# A minibinder against a Microvirga HNH protein, substitution by substitution

The target, from a Microvirga HNH nuclease domain-containing protein, had this sequence: MKAAQRIKLFETIFARDGGRCVYCGVEAHRLGKGLGRSPALATLDHVVPRSQGGPLNPANLVLACQACNNQRGIMDAEEFRALKQRMPLP

The starting design was a 70-residue minibinder: MKEWEEPVNYLIEIQEGGISPNGKYPLTPEWVNNVLKAVEKDYKKEKDPEEREDLIEIMDFLRETKKALQ

Backbone model:
Amino acid sequence: MKAAQRIKLFETIFARDGGRCVYCGVEAHRLGKGLGRSPALATLDHVVPRSQGGPLNPANLVLACQACNNQRGIMDAEEFRALKQRMPLP
Amino acid sequence: MKEWEEPVNYLIEIQEGGISPNGKYPLTPEWVNNVLKAVEKDYKKEKDPEEREDLIEIMDFLRETKKALQ
């Protein structure tokens, strides 16, 4: 996938998910907004991980803050979402 | 083209959660501006409408990143 298509895909998911982490609900910030080292940095999380052949397409992507993306690792996305809901404050 | 590809991919990988900022490239407005100038150079030479549109998308991404780092 070309760089321009990857950039457009990110913006599509960011808008679809309302600029918030789907796991913990925090307002996530684009790389170019604020500092690029924020735990609230907006990233794309693969529902089926890349290492397991998860495709780079809107059906397999959710917006996640950098902290949740790192915490989830290879955990099942629905299990991780449920875990975060039992801990309502990050 | 080639000179900007790796820097642009580094920024995209950070957005895609593949890597964290790690010091491979300085994340400064000056560095981003240098990458932007390289993309602008290729844009000036490019005649294919689809490739020109892609380069515009990349330049806009770099411009927004530069502003946010200032």

Every structure and binding effect described here was computed, not measured.

The site combined hydrophobic side chains with several basic ones. From binder helix 1, Ile12 lay against target Ala3, Arg6 and Ile7, while Gln15 rested on target Phe10 and made a backbone-to-backbone hydrogen bond with target Leu44. Binder Glu13 and Glu16 each formed salt bridges with target Arg6 and Arg50, and Pro21, in the following loop, met target Gly36.

From binder helix 3, Glu51 and Asp54 paired with target Lys2, and Glu57, Ile58 and Phe61 together covered the target helix carrying Ala4, Ile7 and Lys8. Each step was made on the baseline, meaning the best design up to that point.

## L11E

Against the baseline, the L11E variant lost heavily on predicted affinity. Binder Leu11, in helix 1, had only grazed target Leu31, yet with glutamate there the binder could not be placed with confidence. So light a contact hardly explained the loss; the leucine may also have supported the binder's own fold.

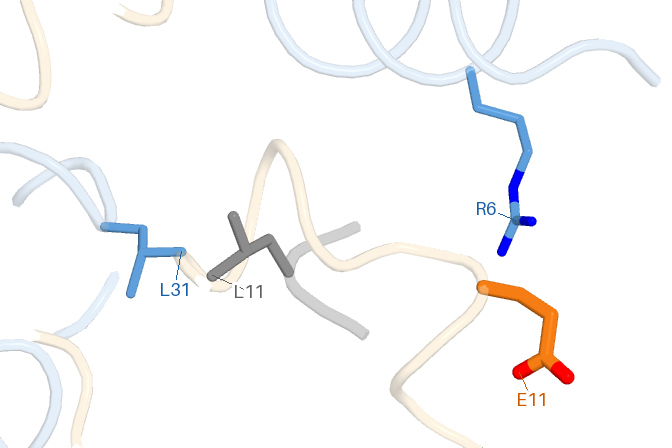
L11E overlaid on the earlier design's pose near target Arg6 and Leu31, with the old side chain gray, the new one orange and target residues blue. Throughout, dashed lines are the polar contacts of just the one model drawn; only those that persist from model to model count as bonds in the text.

## L11N

Next came L11N, and predicted binding worsened greatly. Again no reliable pose emerged. Asparagine is neutral and close to leucine in size, so the shared problem at binder position 11 was probably the loss of hydrophobic character more than the arrival of a charge.

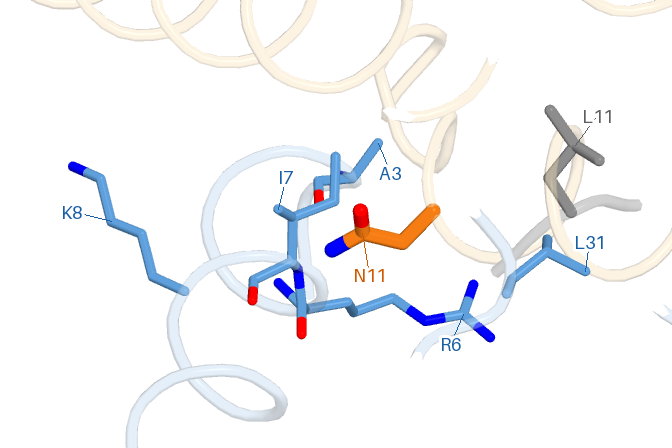
L11N overlaid on the earlier design's pose, with target Ala3, Arg6, Ile7, Lys8 and Leu31.

## Q15F

Variant Q15F was predicted to preserve affinity, and the baseline stayed. Like the glutamine, binder Phe15 lay on target Phe10 and hydrogen-bonded to target Leu44 through the backbone, a bond that needs no particular side chain. Elsewhere, binder Glu13 lost its salt bridge to target Arg50. Pairing aromatic rings brought no net benefit.

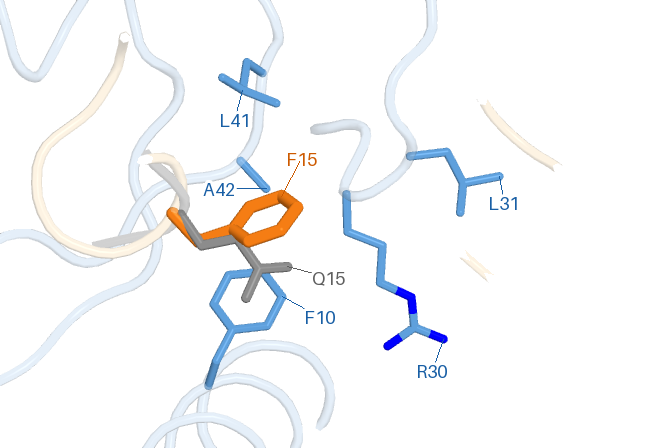
Q15F among target Phe10, Arg30, Leu31, Leu41 and Ala42.

## E16P/E57K

For the E16P/E57K variant, binding was expected to deteriorate severely, and the complex could not be modelled reliably. Binder Glu16 had paired with the target arginines and touched target Leu56, while binder Glu57 had lain along target Ala4, Ile7 and Lys8. Proline could have distorted helix 1, and lysine could have been repelled by target Lys8, but this step did not separate the two.

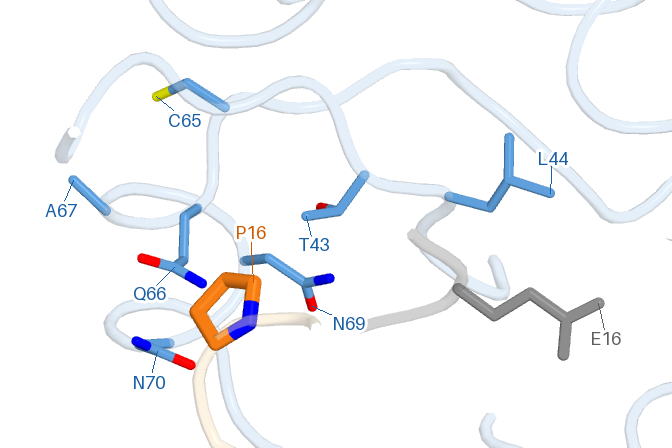
E16P overlaid on the earlier design's pose, near target residues including Thr43, Leu44, Gln66 and Asn69.

## E13S

Built into the baseline, E13S left predicted binding about the same and was not kept. The salt bridges from binder Glu13 to target Arg6 and Arg50 gave way to a serine hydrogen bond with that same Arg6. Binder Glu16 gained a backbone bond to target Leu44, and binder Pro21 and Leu27 reached target Leu35. Either the salt bridges were worth little or these gains offset them.

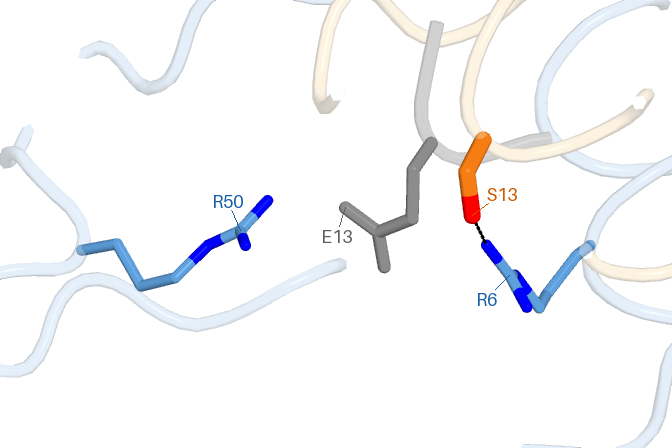
E13S beside target Arg6 and Arg50.

## G17T

The G17T variant tied with the baseline on computed affinity and was set aside. Binder Gly17, just beyond helix 1, had skimmed target Thr43 and Asn69. Threonine added only a faint contact with target Arg50, while binder Glu16 gained a backbone bond to target Leu44. There seemed to be room for a side chain, but little for threonine to grip.

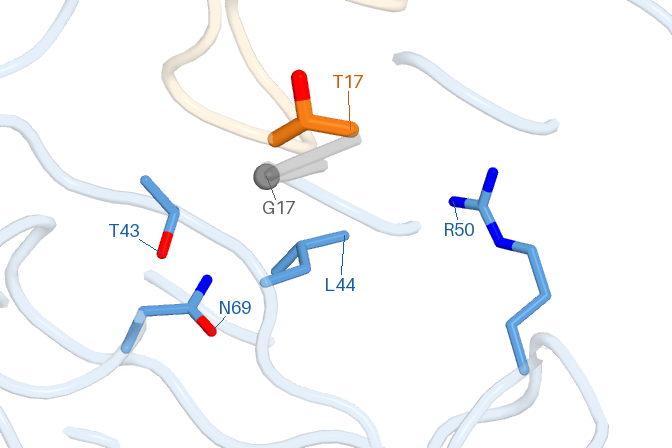
G17T near target Thr43, Leu44, Arg50 and Asn69.

## E16I/G17E

With E16I/G17E, predicted binding held, and so did the baseline. Binder Ile16 traded salt bridges for packing against target Ile7, Phe10 and Leu44, with a backbone bond to the last, while binder Glu17 took over the pairing with target Arg6. Binder Gly18 and Leu27 picked up target Gln66 and Leu35 respectively, but binder Glu13 lost its salt bridges and Glu57 left target Ala4. Quite different chemistry apparently added up to much the same result.

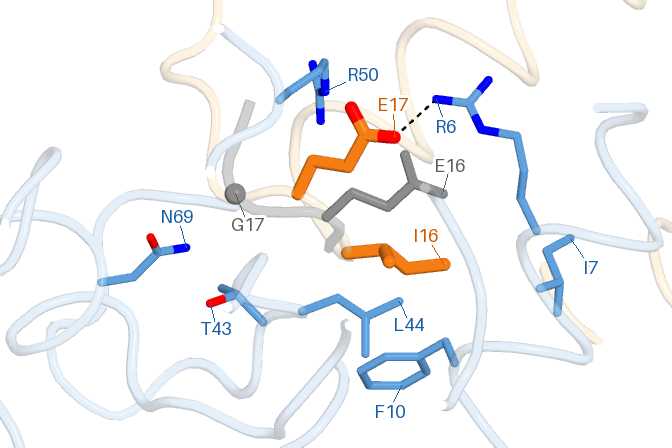
E16I/G17E among target residues including Arg6, Ile7, Phe10 and Leu44.

## E16W

Variant E16W came out as affinity-preserving in the prediction and was not adopted. Binder Trp16 spread over target Arg6, Leu9, Leu44, Leu56 and Leu61. The glutamate's salt bridges disappeared, as did the one between binder Glu13 and target Arg50. Burying a large ring among the target's leucines plausibly repaid the lost charge pairing.

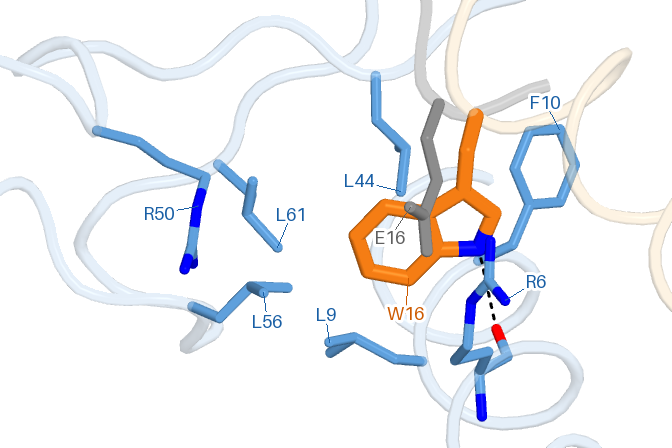
E16W with target Arg6, Leu9, Phe10, Leu44, Arg50, Leu56 and Leu61.

## E16K

For the E16K variant, modelled binding deteriorated. Binder Lys16 put a positive charge beside target Arg6 and Arg50, and binder Glu13 lost its bridge to the latter. New contacts from binder Asn9 to target Arg6 and binder Pro21 to target Leu35 did not compensate. Since tryptophan had removed the acid without harm, repulsion with no extra packing was the likely cause.

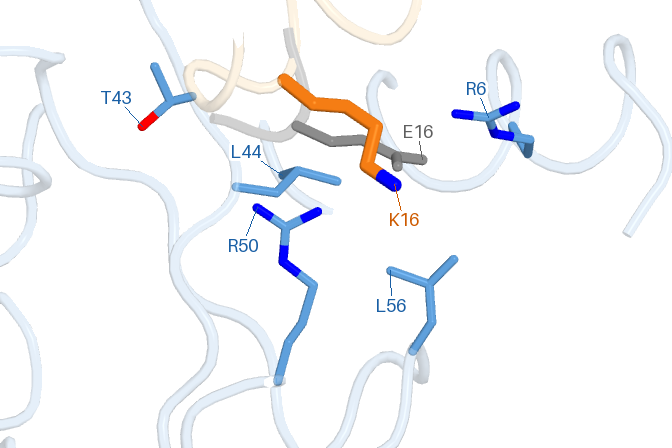
E16K near target Arg6, Thr43, Leu44, Arg50 and Leu56.

## L11Y/T65D

Introduced into the baseline, L11Y/T65D loosened predicted binding. Binder Tyr11 made fuller contact with target Leu31 than leucine had. In binder helix 3, Asp65 brushed target Arg30 and Leu31, where threonine had made no lasting contact. The ring may have crowded the binder's interior, or the carboxylate may have been poorly solvated beside a leucine; neither was tested alone.

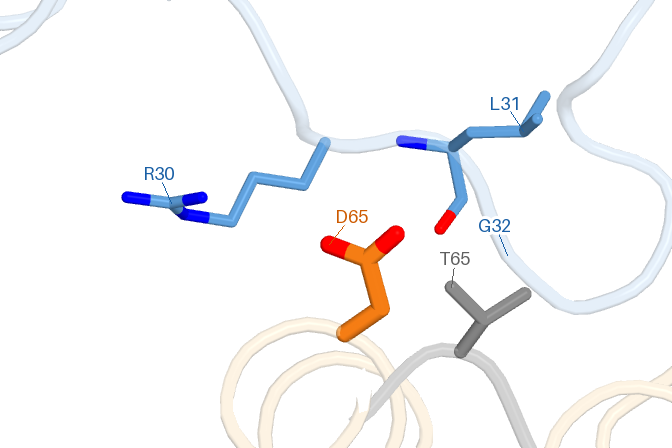
T65D beside target Arg30, Leu31 and Gly32.

## E64D

Against the baseline, E64D drew level on predicted affinity and was not retained. Neither acid at this position in binder helix 3 made steady contact with the target, which probably explained why shortening the side chain mattered so little.

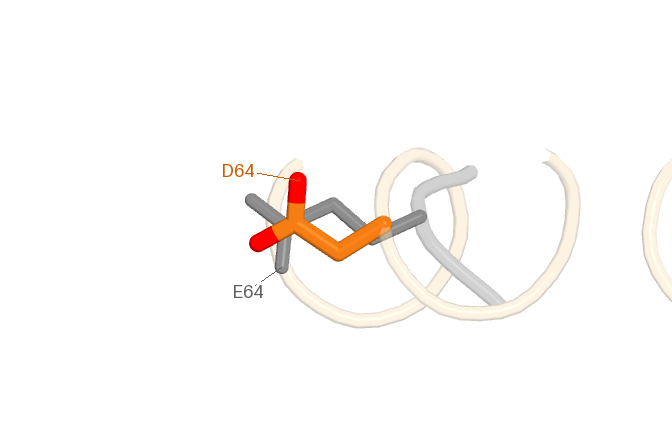
E64D, with no target residue near enough to be drawn.

## E16P

When E16P was made alone, computed binding worsened sharply. The contacts of binder Glu16 with target Arg6, Arg50 and Leu56 gave way to an uncertain pose, so proline could do this damage without E57K. It restricts the backbone and lacks an amide hydrogen, and it probably disturbed the end of helix 1, next to the bond between binder Gln15 and target Leu44.

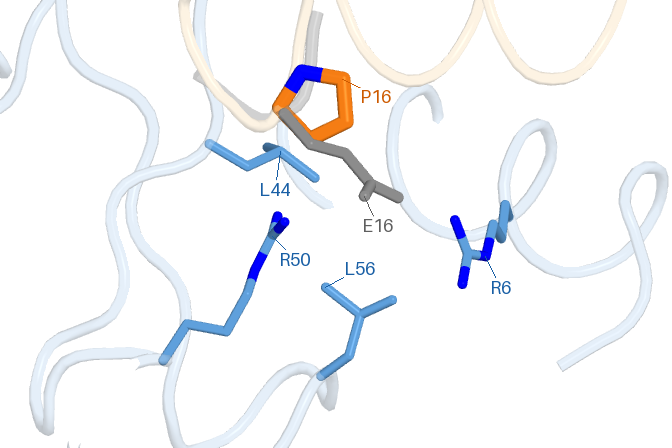
E16P with target Arg6, Leu44, Arg50 and Leu56.

## P21N/E51W

Variant P21N/E51W was computed to be neutral for affinity, leaving the baseline in place. In the binder loop, Asn21 kept the contact with target Gly36 and added backbone-mediated hydrogen bonds with target Leu35 and Arg37. Binder Trp51 gave up the salt bridge to target Lys2 without finding another partner, and binder Ile58 left target Ala4. A gain and a loss may have cancelled, or both may have been negligible.

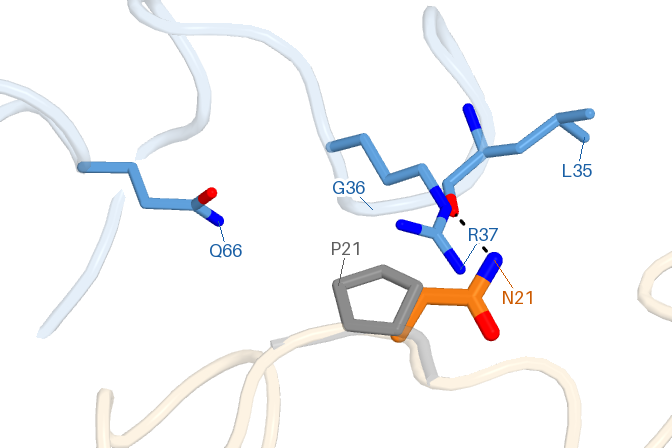
P21N near target Leu35, Gly36, Arg37 and Gln66.

## G18K

For the G18K variant, binding was predicted to improve, and it became the baseline. Binder Gly18, in the loop, had scarcely reached target Arg50, whereas lysine lay against it, and binder Leu27 gained contact with target Leu35. Charge did not explain the result: the lysine sat near target Arg6, and binder Glu13 lost its salt bridges. Packing by the lysine's hydrocarbon stem, or a less flexible loop, may have outweighed those costs.

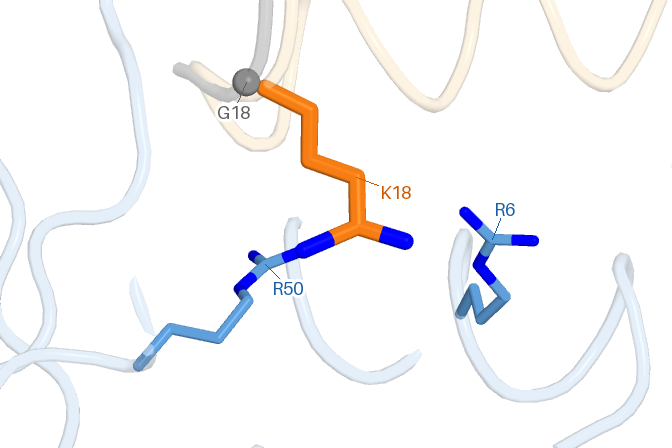
G18K beside target Arg6 and Arg50.

## E57Y

Added to the baseline that now carried G18K, E57Y weakened predicted binding. Binder Glu57 had spanned target Ala4, Ile7 and Lys8, but tyrosine kept only the last. Binder Gln15 also lost its backbone bond to target Leu44, although binder Glu13 regained target Arg6 and binder Leu69 reached target Leu35. The bulky ring may have shifted how the whole binder sat.

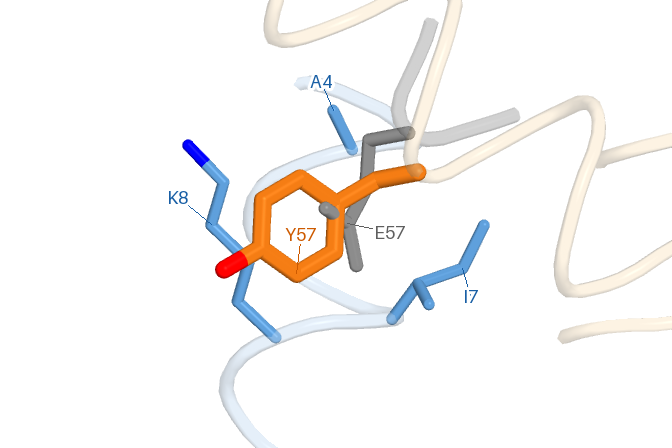
E57Y with target Ala4, Ile7 and Lys8.

## T65V

Against the baseline, T65V won on predicted affinity and was carried forward with G18K. Binder Thr65 had no steady target partner, while valine lightly touched target Leu31, against which binder Gln15 stopped packing. These small shifts explained little. Valine replaces threonine's hydroxyl with a methyl group, which may have suited nonpolar surroundings or steadied helix 3.

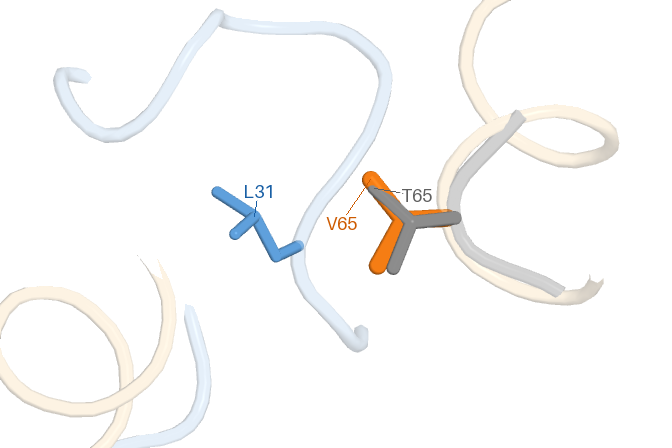
T65V beside target Leu31.

## I14V

In the case of I14V, modelled binding became far worse. Binder Ile14, in helix 1, had made glancing contacts with target Leu31, Gly36, Leu41 and Thr43, and valine no longer reached that threonine. The backbone bond to target Leu44 also moved from binder Gln15 to Glu16. Removing one carbon may have let the helix settle differently, although the contact changes were modest for so large a loss.

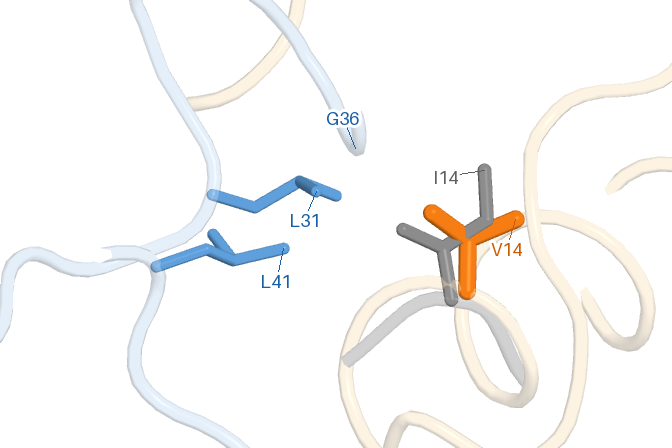
I14V among target Leu31, Gly36 and Leu41.

## A68T

Variant A68T was predicted to leave affinity about unchanged and was not kept. Near the end of binder helix 3, Ala68 had just reached target Leu31, Gly32 and Lys33, and threonine fitted more closely against the same stretch. Closer contact from a small, partly polar side chain was apparently not enough.

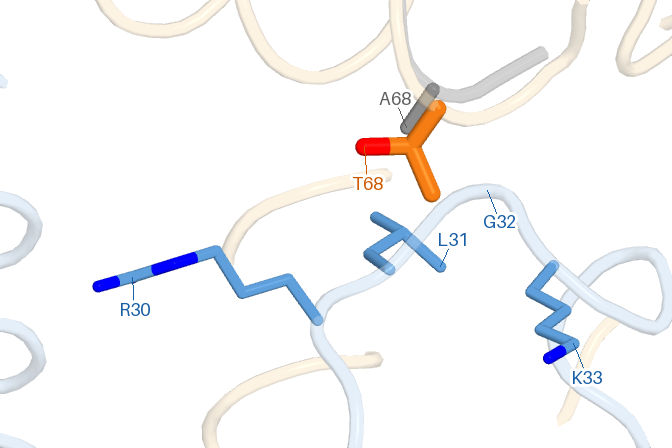
A68T along target Arg30, Leu31, Gly32 and Lys33.

## Y25H/A68L

For the Y25H/A68L variant, binding was expected to improve, and both substitutions entered the baseline. Binder Leu68 went beyond alanine's faint contacts, nestling against target Arg30 and Leu31 and forming a backbone-to-backbone hydrogen bond with target Lys33. Binder Ile14 now packed against target Leu31 in place of binder Leu11, and binder Leu27 left target Leu35.

Position 25, in the binder loop, had no stable target contact as either tyrosine or histidine. The visible changes thus centred on Leu68, but an indirect effect of His25 remained possible, and the gain belonged to the pair.

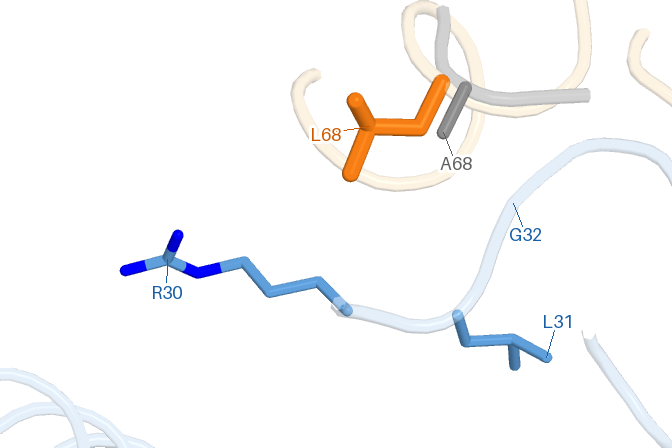
A68L beside target Arg30, Leu31 and Gly32.

## The resulting design

The best design overall was G18K/Y25H/T65V/A68L: MKEWEEPVNYLIEIQEGKISPNGKHPLTPEWVNNVLKAVEKDYKKEKDPEEREDLIEIMDFLREVKKLLQ

It was predicted to bind far better than the start, with a confidently modelled interface. Most original contacts survived, though binder Glu13 no longer formed salt bridges and Glu16 paired only with target Arg6. Beyond the substituted positions, binder Ser20 hydrogen-bonded to target Gln66, and binder Leu69 lay against target Gly32.

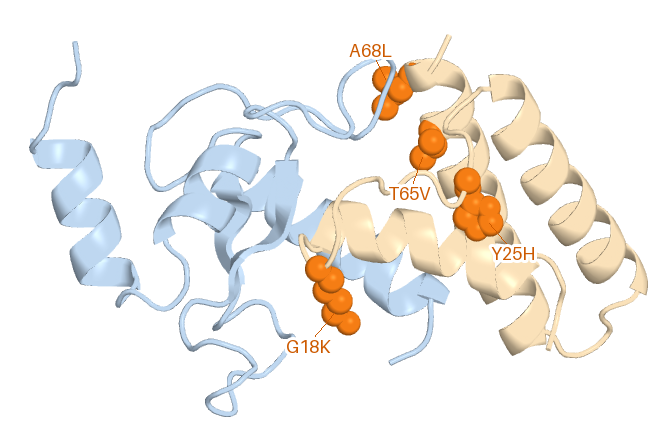
The whole final complex, with the target pale blue, the binder pale orange and the side chains that differ from the start as orange spheres.

## What the target wanted from a binder

In binder helix 1, the predictions favored keeping hydrophobic Leu11 and Ile14, light as their contacts first looked. Ile12 packed against the target helix but was never varied. Position 15 accepted glutamine or phenylalanine on target Phe10, and loss of its backbone bond to target Leu44 accompanied weaker predicted binding. Binder position 16 accepted an acid for the target arginines or a large hydrophobic residue for the nearby leucines, whereas the acid at 13 was dispensable.

In the binder loop, the predictions favored lysine over glycine at 18, against target Arg50. In helix 3 they favored keeping Glu57, which covered the target helix alongside the untested Asp54, Ile58 and Phe61. They also favored aliphatic side chains toward target Leu31: valine at 65 and, tested only together with His25, leucine at 68.

The binder choices they disfavored were glutamate or asparagine at 11, the shorter valine at 14, proline or lysine at 16, tyrosine at 57, and the L11Y/T65D pair. Although the site was rich in basic residues, the predictions favored well-fitted packing and an undisturbed helix 1 over simply maximizing salt bridges.